Designing an antibody Fv against a HigA family antidote protein

The target was a HigA family addiction module antidote protein from Desulfarculaceae, or possibly one domain of it. The site was a mostly helical surface mixing hydrophobic, polar and charged side chains.

Target sequence: MYQKETPHPMHPGHVLLDQYLLPQQETISRLARRMKVPQGMLQRVVNGESPLCRALAHKLAQHYDQPVDYWLRLQVRYDQ

Starting Fv: VH: EVKLQQSGAELVMPGASVKMSCKASGYTFKFSGIHWVKQRPGQGLEWIGAIYLLRSTLSYNQKFKGKATLTVDESSSTAYMQLSSLTSEDSAVYYCARYRLVLDYWGQGTTLTVSS VL: DIVMTQSQKFMSTSVGDRVSVTCKASQNVDGDLAWYQQKPGQSPKALIYSANVRDSGVPDRFTGSGSGTDFTLTISNVQSEDLAKYFCQQYDNKVLTFGGGTKLEIK

The two are predicted to dock like this:
């Protein structure tokens, strides 16, 4: 029997990429325009280079019709 | 670590069909699309189509509809492309590539030669 | 389909030079533009996406610029290993299209 390393929680930006952008063939420039957020900010979050802040979490939750705490919880788990 | 391993070269007769494979490893297969690209000698890159598992999405370049059929086997993390009714115009190198906002990892290519 | 045009098919340069490869889209593609490098005998390699974001491991001397319809890949301090063909590619819609490529020759 071998042991597997427990995976570290994914950065919320990588969750956004894997589960929302890629499956719908959505682009960062198009999503940023629709949410009215700076493209560079969204790019850094998607790359895992910046945390997913509260303001962006609200915009994402509104855009995807989700509870606002969905994205905030992902960030909390990543930070632990 | 990410690797796309393509099947070996094919030499076939005109009118035949061929099915080539692209085995993915080193990442979670279902979250990324697999795209297929054609390159004839001395020519540029031509997008054939893409398959995405998570939403069961297929996209084809209109030029290749009826020529190419894309499938995947999630259990083996392998994508397939079948080319039918082969002519000399189909002789090329065919690449599979992973899409994550860019085609970031490419297979080594499969050379198809359709003899005249 | 969105037609991608690379008007320069060949460019010749020397080590240490600065060169720019241009790409024009037939319609607005926002920032949904990628650049690829293909060295002789090799598969293409991603350089730039989102018009100006370097892919992992790509040297700083490669920079992308532009938006909408006009895009540029700039190679500063050209090195001998930069001998390759360079392709632009749009991904603004579900049908991806490539430019015809620009072959960079190093003297």
């Amino acid at each position: 029997m071998y042991q597997k390393e427990t995976p570290h929680p994914m950065h919320p930006g990588h969750v956004l990429l894997d589960q929302y952008l890629l499956p719908q063939q959505e682009t960062i420039s198009r999503l940023a325009r629709r949410m009215k957020v700076p493209q560079g900010m969204l790019q850094r979050v998607v790359n895992g280079e910046s945390p997913l802040c509260r303001a962006l979490a609200h915009k994402l939750a509104q855009h995807y019709d989700q509870p606002v705490d969905y994205w905030l919880r992902l960030q909390v788990r990543y930070d632990q | 670590e990410v690797k796309l391993q393509q099947s070996g070269a094919e030499l076939v007769m005109p009118g035949a069909s061929v099915k080539m494979s692209c085995k993915a490893s080193g990442y979670t297969f279902k979250f990324s699309g697999i795209h297929w690209v054609k390159q004839r000698p001395g020519q540029g890159l031509e997008w054939i189509g893409a398959i995405y598992l998570l939403r069961s999405t297929l996209s084809y370049n209109q030029k290749f509809k009826g020529k190419a059929t894309l499938t995947v086997d999630e259990s083996s993390s392998t994508a397939y492309m079948q080319l039918s009714s082969l002519t000399s115009e189909d002789s090329a190198v065919y690449y599979c590539a992973r899409y994550r906002l860019v085609l970031d990892y490419w297979g080594q290519g499969t050379t198809l030669t359709v003899s005249s | 389909d969105i037609v991608m045009t690379q008007s320069q098919k060949f460019m010749s340069t020397s080590v240490g030079d600065r060169v720019s490869v241009t790409c024009k889209a037939s319609q607005n593609v926002d920032g949904d533009l990628a650049w690829y490098q293909q060295k002789p005998g090799q598969s293409p390699k991603a350089l730039i996406y989102s018009a100006n974001v370097r892919d992992s491991g790509v040297p700083d001397r490669f920079t992308g610029s532009g938006s909408g319809t006009d895009f540029t890949l700039t190679i500063s301090n050209v090195q001998s290993e930069d001998l390759a063909k360079y392709f632009c590619q749009q991904y603004d819609n579900k049908v991806l299209t490539f430019g015809g490529g620009t072959k960079l020759e190093i003297k």

All structures and changes in binding were computed, not measured. Binder residues carry H: (heavy) or L: (light), target residues have no prefix, and numbering is sequential along each chain.

Making H:L54Y + L:K94R in the starting Fv lowered predicted binding. H:Leu54 in CDR-H2 had rested on Gln19 and Pro23, and L:Lys94 in CDR-L3 on Gln25. The larger side chains may have fitted poorly, but the mutant could not be placed reliably on the target.

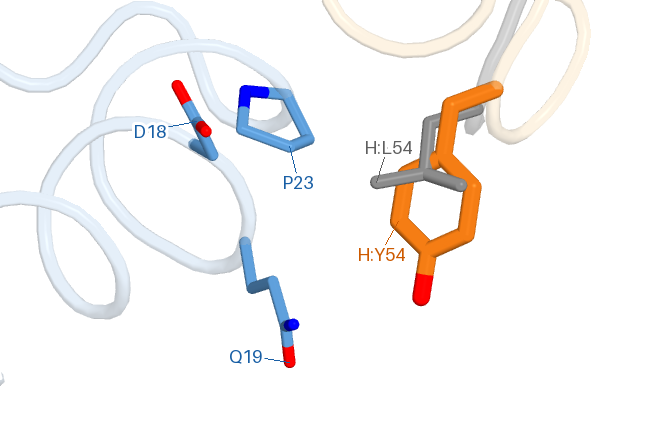
H:L54Y overlaid on the earlier pose near Gln19 and Pro23, with the old side chain gray, the new one orange and target residues blue. In every panel, a dashed line is a polar contact in that particular model; the text counts only contacts that most of the models share.

Mutant H:S32A + H:L54S was modelled as a weaker binder than the start. In CDR-H1, H:Ala32 only grazed Leu22, as the serine had. H:Ser54 lost the leucine's contact with Gln19 and hardly reached Pro23, so reduced packing was a plausible cause.

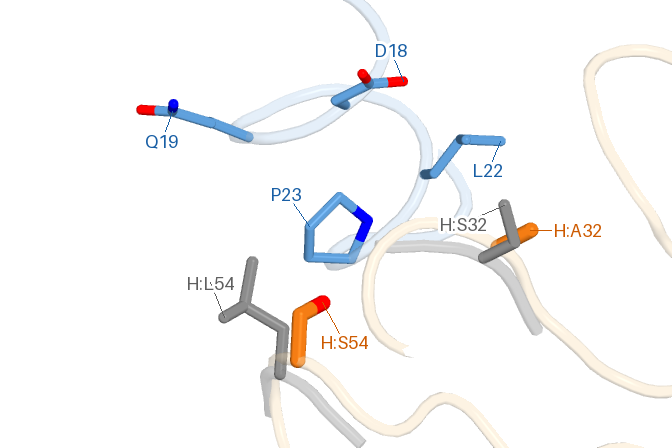
H:L54S and H:S32A with Gln19, Leu22 and Pro23.

Taken together, H:R100F + L:K94F appeared to disfavor predicted binding strongly. H:Arg100 in CDR-H3 had formed a salt bridge with Asp18 and lain against Leu22. Phenylalanine cannot supply that charge, although no dependable structure emerged to show what either replacement did.

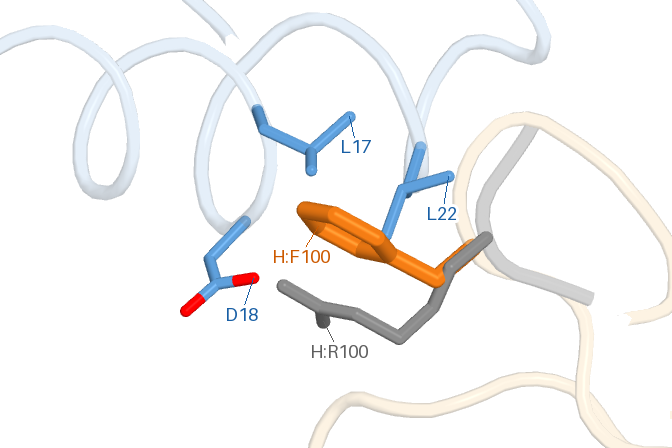
H:R100F overlaid on the earlier pose near Leu17, Asp18 and Leu22.

With H:Y99F + L:D92H, predicted binding went up, and this became the best design so far. H:Phe99 in CDR-H3 kept the tyrosine's packing against Leu22, which needed no hydroxyl. L:His92 in CDR-L3 kept a backbone hydrogen bond to Arg30 but gave up the aspartate's salt bridge. These contacts did not explain the gain.

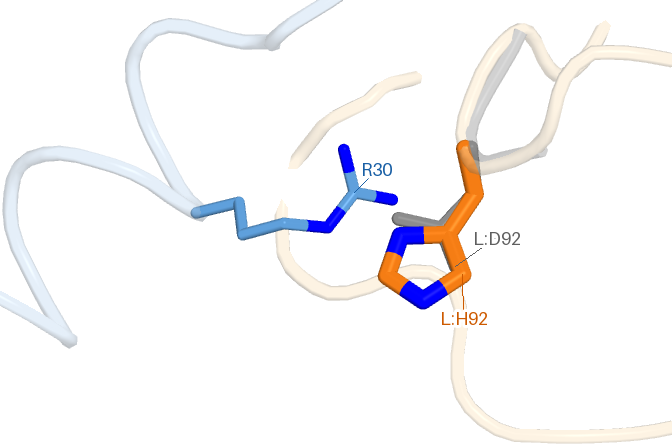
L:D92H beside Arg30.

Mutant H:L54I + L:D32Y was predicted to bind far more weakly than that new design and had no reliable pose. H:Leu54 had touched Pro23, while L:Asp32 in CDR-L1 had hydrogen-bonded to Thr27 and Ser29. A short carboxylate suits those hydroxyl-bearing residues, and a bulky ring may have disrupted the arrangement.

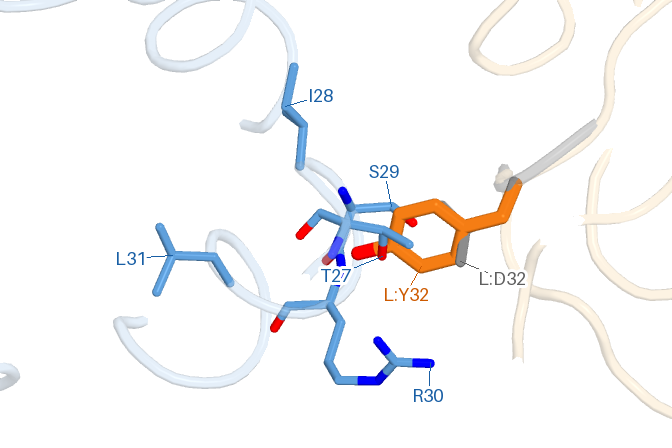
L:D32Y overlaid on the earlier pose near Thr27 and Ser29.

As a pair, H:R55F + L:K94Q strongly disfavored computed binding. H:Phe55 in CDR-H2 lay against Pro23 as the arginine had, and L:Gln94 stayed on Gln25 and added a hydrogen bond to it. Both replacements removed a positive charge, but the contacts themselves offered no reason for the drop.

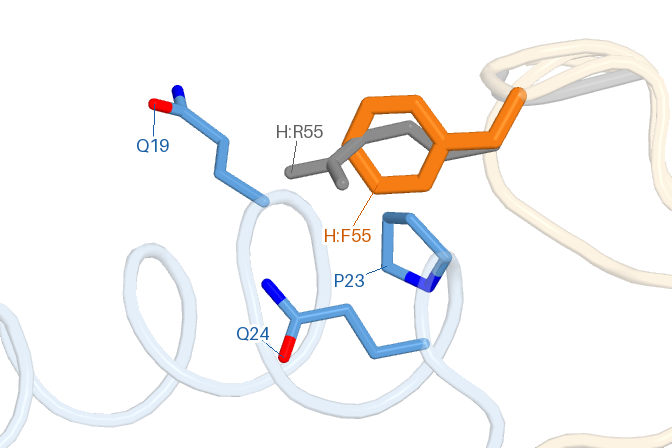
H:R55F with Gln19, Pro23 and Gln24.

Introducing H:F31K + L:H92V sent predicted binding sharply down. H:Lys31 in CDR-H1 preserved the phenylalanine's contact with Asp18 and added a salt bridge, while L:Val92 retained the backbone bond to Arg30. Elsewhere, H:Phe99 came away from Leu22. The new charge pair may have been too little to offset lost hydrophobic packing.

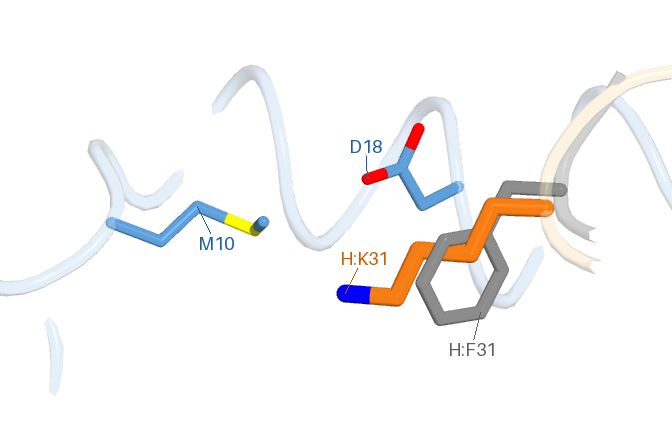
H:F31K with Met10 and Asp18.

Mutant H:F31K + H:L101W was modelled as a severely compromised binder. H:Leu101 in CDR-H3 had nestled against the hydrophobic Leu17, Ile28 and Val46. Tryptophan may have been too large there, but the mutant's placement was uncertain, and the ring of H:Phe31 had again been taken from beside Asp18.

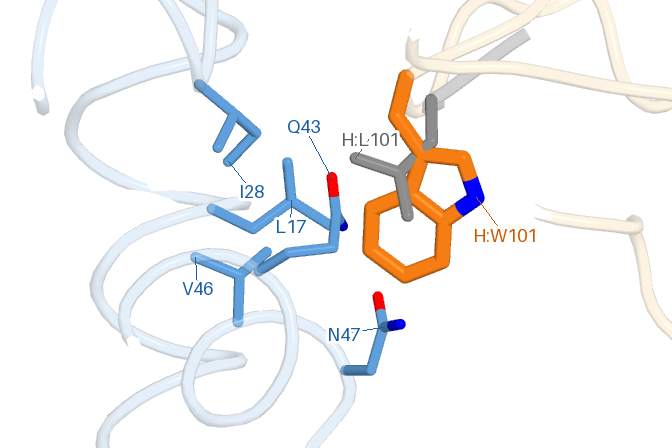
H:L101W with Leu17, Ile28 and Val46.

In combination, H:R55T + L:Y49D weighed heavily against predicted binding. H:Arg55 had contacted Pro23, and the framework residue L:Tyr49 had hydrogen-bonded to Asn47. The much shorter aspartate probably could not span that distance, though there was no trustworthy pose to check.

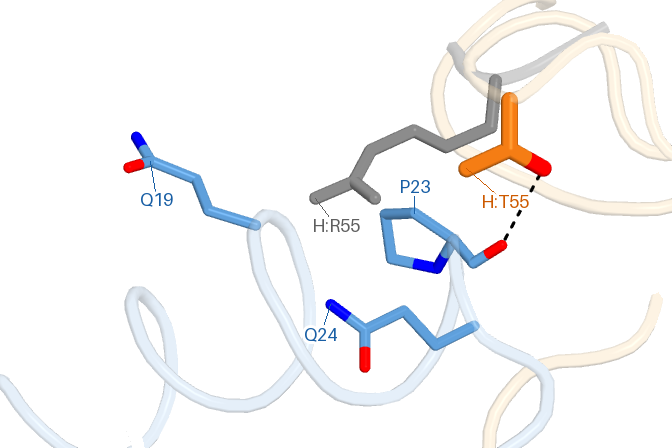
H:R55T with Gln19, Pro23 and Gln24.

Making H:I34M + L:G31Y raised predicted binding, and both replacements were carried forward. L:Gly31 in CDR-L1 had only brushed Ser29, whereas L:Tyr31 made a backbone hydrogen bond to it and leaned on Gln39. Neighboring L:Asp30 also settled against Ser29. The ring plausibly covered surface that glycine had left open. Neither H:Ile34 nor H:Met34 in CDR-H1 touched the target steadily, but an indirect contribution could not be excluded.

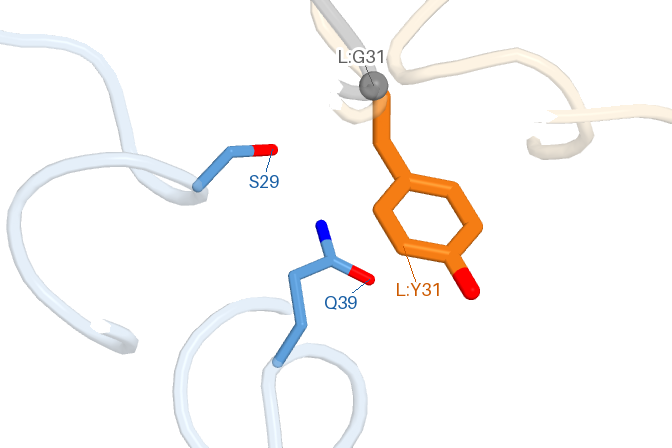
L:G31Y with Ser29 and Gln39.

Mutant L:V53N + L:N93S was predicted to be an improved binder and became the best design so far. In CDR-L2, L:Asn53 exchanged the valine's packing against Gln43 for light contact with Gln43 and Asn47. In CDR-L3, L:Ser93 just reached Arg30, where asparagine had made no steady contact. Elsewhere, H:Thr57 gained a hydrogen bond to the Pro23 backbone, H:Ser59 gained one to Gln25, and L:His92 packed against Arg30, while L:Tyr91 left Thr27. The benefit may therefore have come from a resettling of the wider interface.

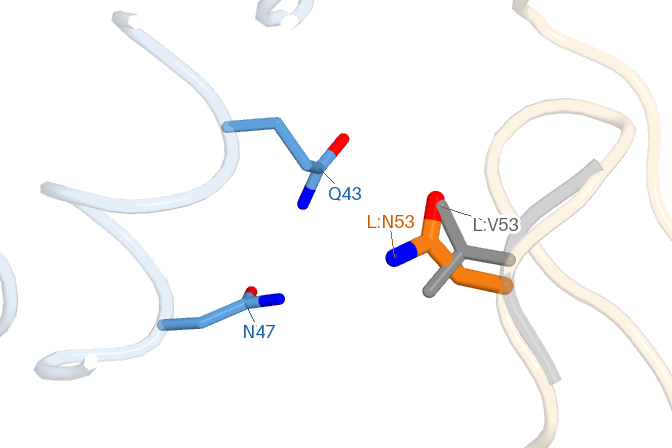
L:V53N with Gln43 and Asn47.

Taken together, H:T57Y + H:R100H appeared highly unfavorable for computed binding. H:Tyr57 in CDR-H2 traded the threonine's bond to the Pro23 backbone for packing and a hydrogen bond at Gln25. H:His100 touched Leu17 but lost the arginine's Asp18 salt bridge and Leu22 contact. L:Asn53 gained a hydrogen bond to Asn47, and L:His92 lost its packing against Arg30. As with the earlier phenylalanine, the result suggested that Asp18 was better served by a long, positive side chain.

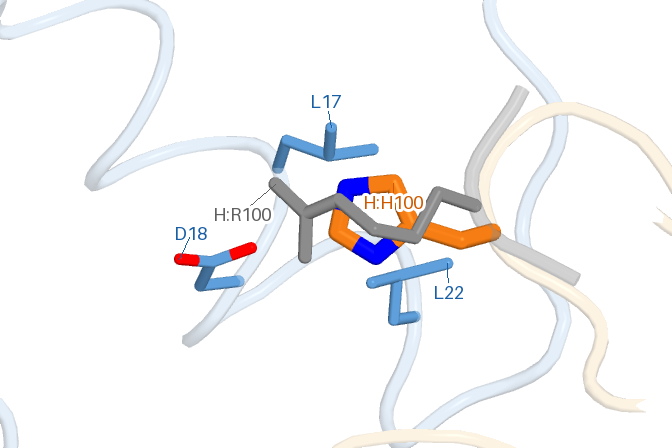
H:R100H with Leu17, Asp18 and Leu22.

With L:S50R + L:K94D, predicted binding fell steeply, leaving no credible pose. L:Ser50 in CDR-L2 had hydrogen-bonded to Gln43, and L:Lys94 by now had a backbone hydrogen bond to Gln25 as well as packing. Arginine may have crowded the first site, while aspartate shortened the side chain and reversed the charge at the second.

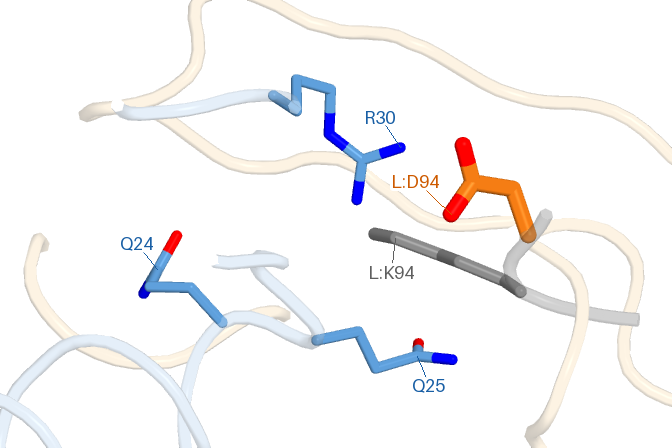
L:K94D with Gln24, Gln25 and Arg30.

Mutant H:Y52I + L:K94Y was modelled as a far poorer binder. H:Tyr52 in CDR-H2 had covered Leu22 and Gln25, whereas isoleucine met Pro23 and Gln25. L:Tyr94 stayed against Gln25 without the backbone bond. L:Asn53 gained packing against Gln43, but the H:Thr57 and H:Ser59 hydrogen bonds and the L:His92 packing disappeared, suggesting a loosened network around Pro23 and Gln25.

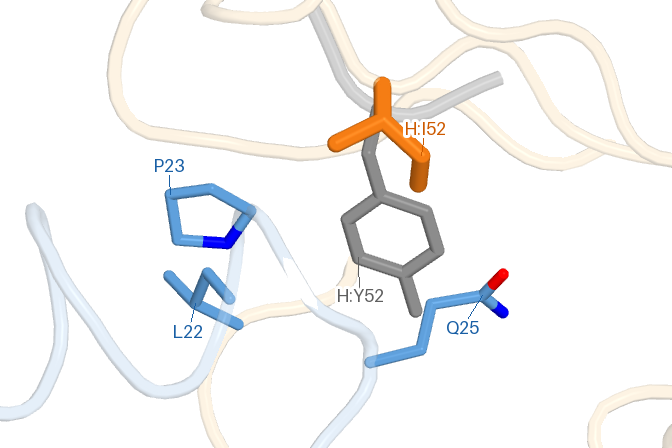
H:Y52I with Leu22, Pro23 and Gln25.

As a pair, H:R55T + L:H92W disfavored predicted binding. H:Thr55 stayed on Pro23 and added a hydrogen bond to its backbone, while L:Trp92 kept the histidine's Arg30 contacts and spread onto Ser29 and Arg33. However, H:Thr57 lost its bond to Pro23 and L:Tyr31 its bond to Ser29, so the new contacts seemed to come at the expense of existing ones.

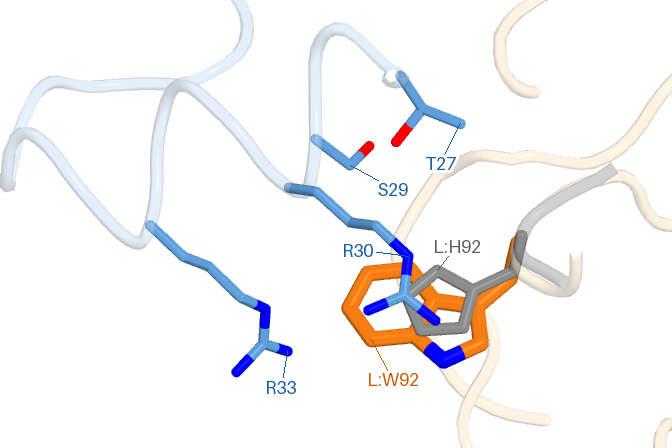
L:H92W with Ser29, Arg30 and Arg33.

Introducing H:Y52I + L:D32T greatly reduced predicted binding. It removed both the ring lying on Leu22 and Gln25 and the carboxylate bonded to Thr27 and Ser29. Either loss could have mattered, and the modelled complex was too uncertain to separate them.

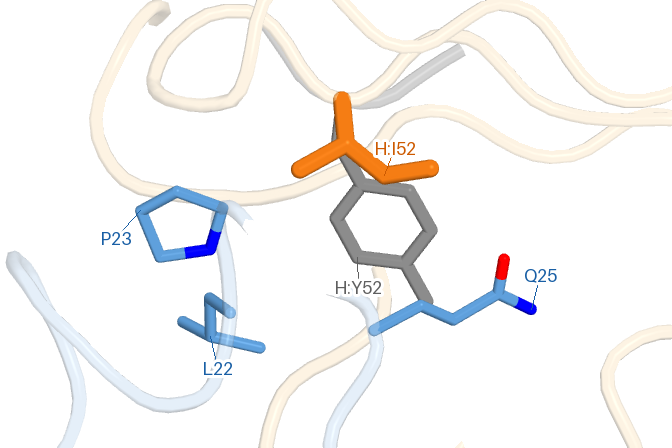
H:Y52I overlaid on the earlier pose near Leu22, Pro23 and Gln25.

The best design overall carried H:I34M + H:Y99F + L:G31Y + L:V53N + L:D92H + L:N93S. It was predicted to bind far better than the start, with a confidently modelled interface.

Final Fv: VH: EVKLQQSGAELVMPGASVKMSCKASGYTFKFSGMHWVKQRPGQGLEWIGAIYLLRSTLSYNQKFKGKATLTVDESSSTAYMQLSSLTSEDSAVYYCARFRLVLDYWGQGTTLTVSS VL: DIVMTQSQKFMSTSVGDRVSVTCKASQNVDYDLAWYQQKPGQSPKALIYSANNRDSGVPDRFTGSGSGTDFTLTISNVQSEDLAKYFCQQYHSKVLTFGGGTKLEIK

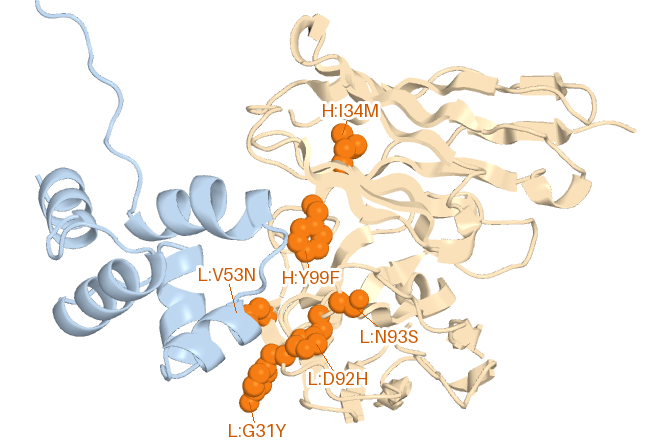
The final complex, with the target pale blue, the binder pale orange and side chains that differ from the start as orange spheres.

On the heavy chain, the predictions favored nonpolar packing: H:Tyr52 and H:Phe99 on Leu22, H:Leu101 on Leu17, and H:Leu54 with the long H:Arg55 on Pro23. Around these, the positive H:Arg100 paired with Asp18, and the small polar H:Thr57 and H:Ser59 bonded to Pro23 and Gln25. On the light chain they favored acidic L:Asp32 at Thr27 and Ser29, L:Asp30 at Arg33, the rings of L:Tyr31 and L:His92 at Gln39 and Arg30, and L:Lys94 at Gln25. The hydroxyl-bearing L:Tyr49 and L:Ser50 served Asn47 and Gln43.

The predictions went against mutants that replaced H:Phe31, H:Tyr52, H:Leu54, H:Arg55, H:Arg100, L:Asp32 or L:Lys94, or that added much bulk at H:Leu101, L:Ser50 or L:His92. Since every mutant carried two replacements, these preferences for individual positions remained inferences.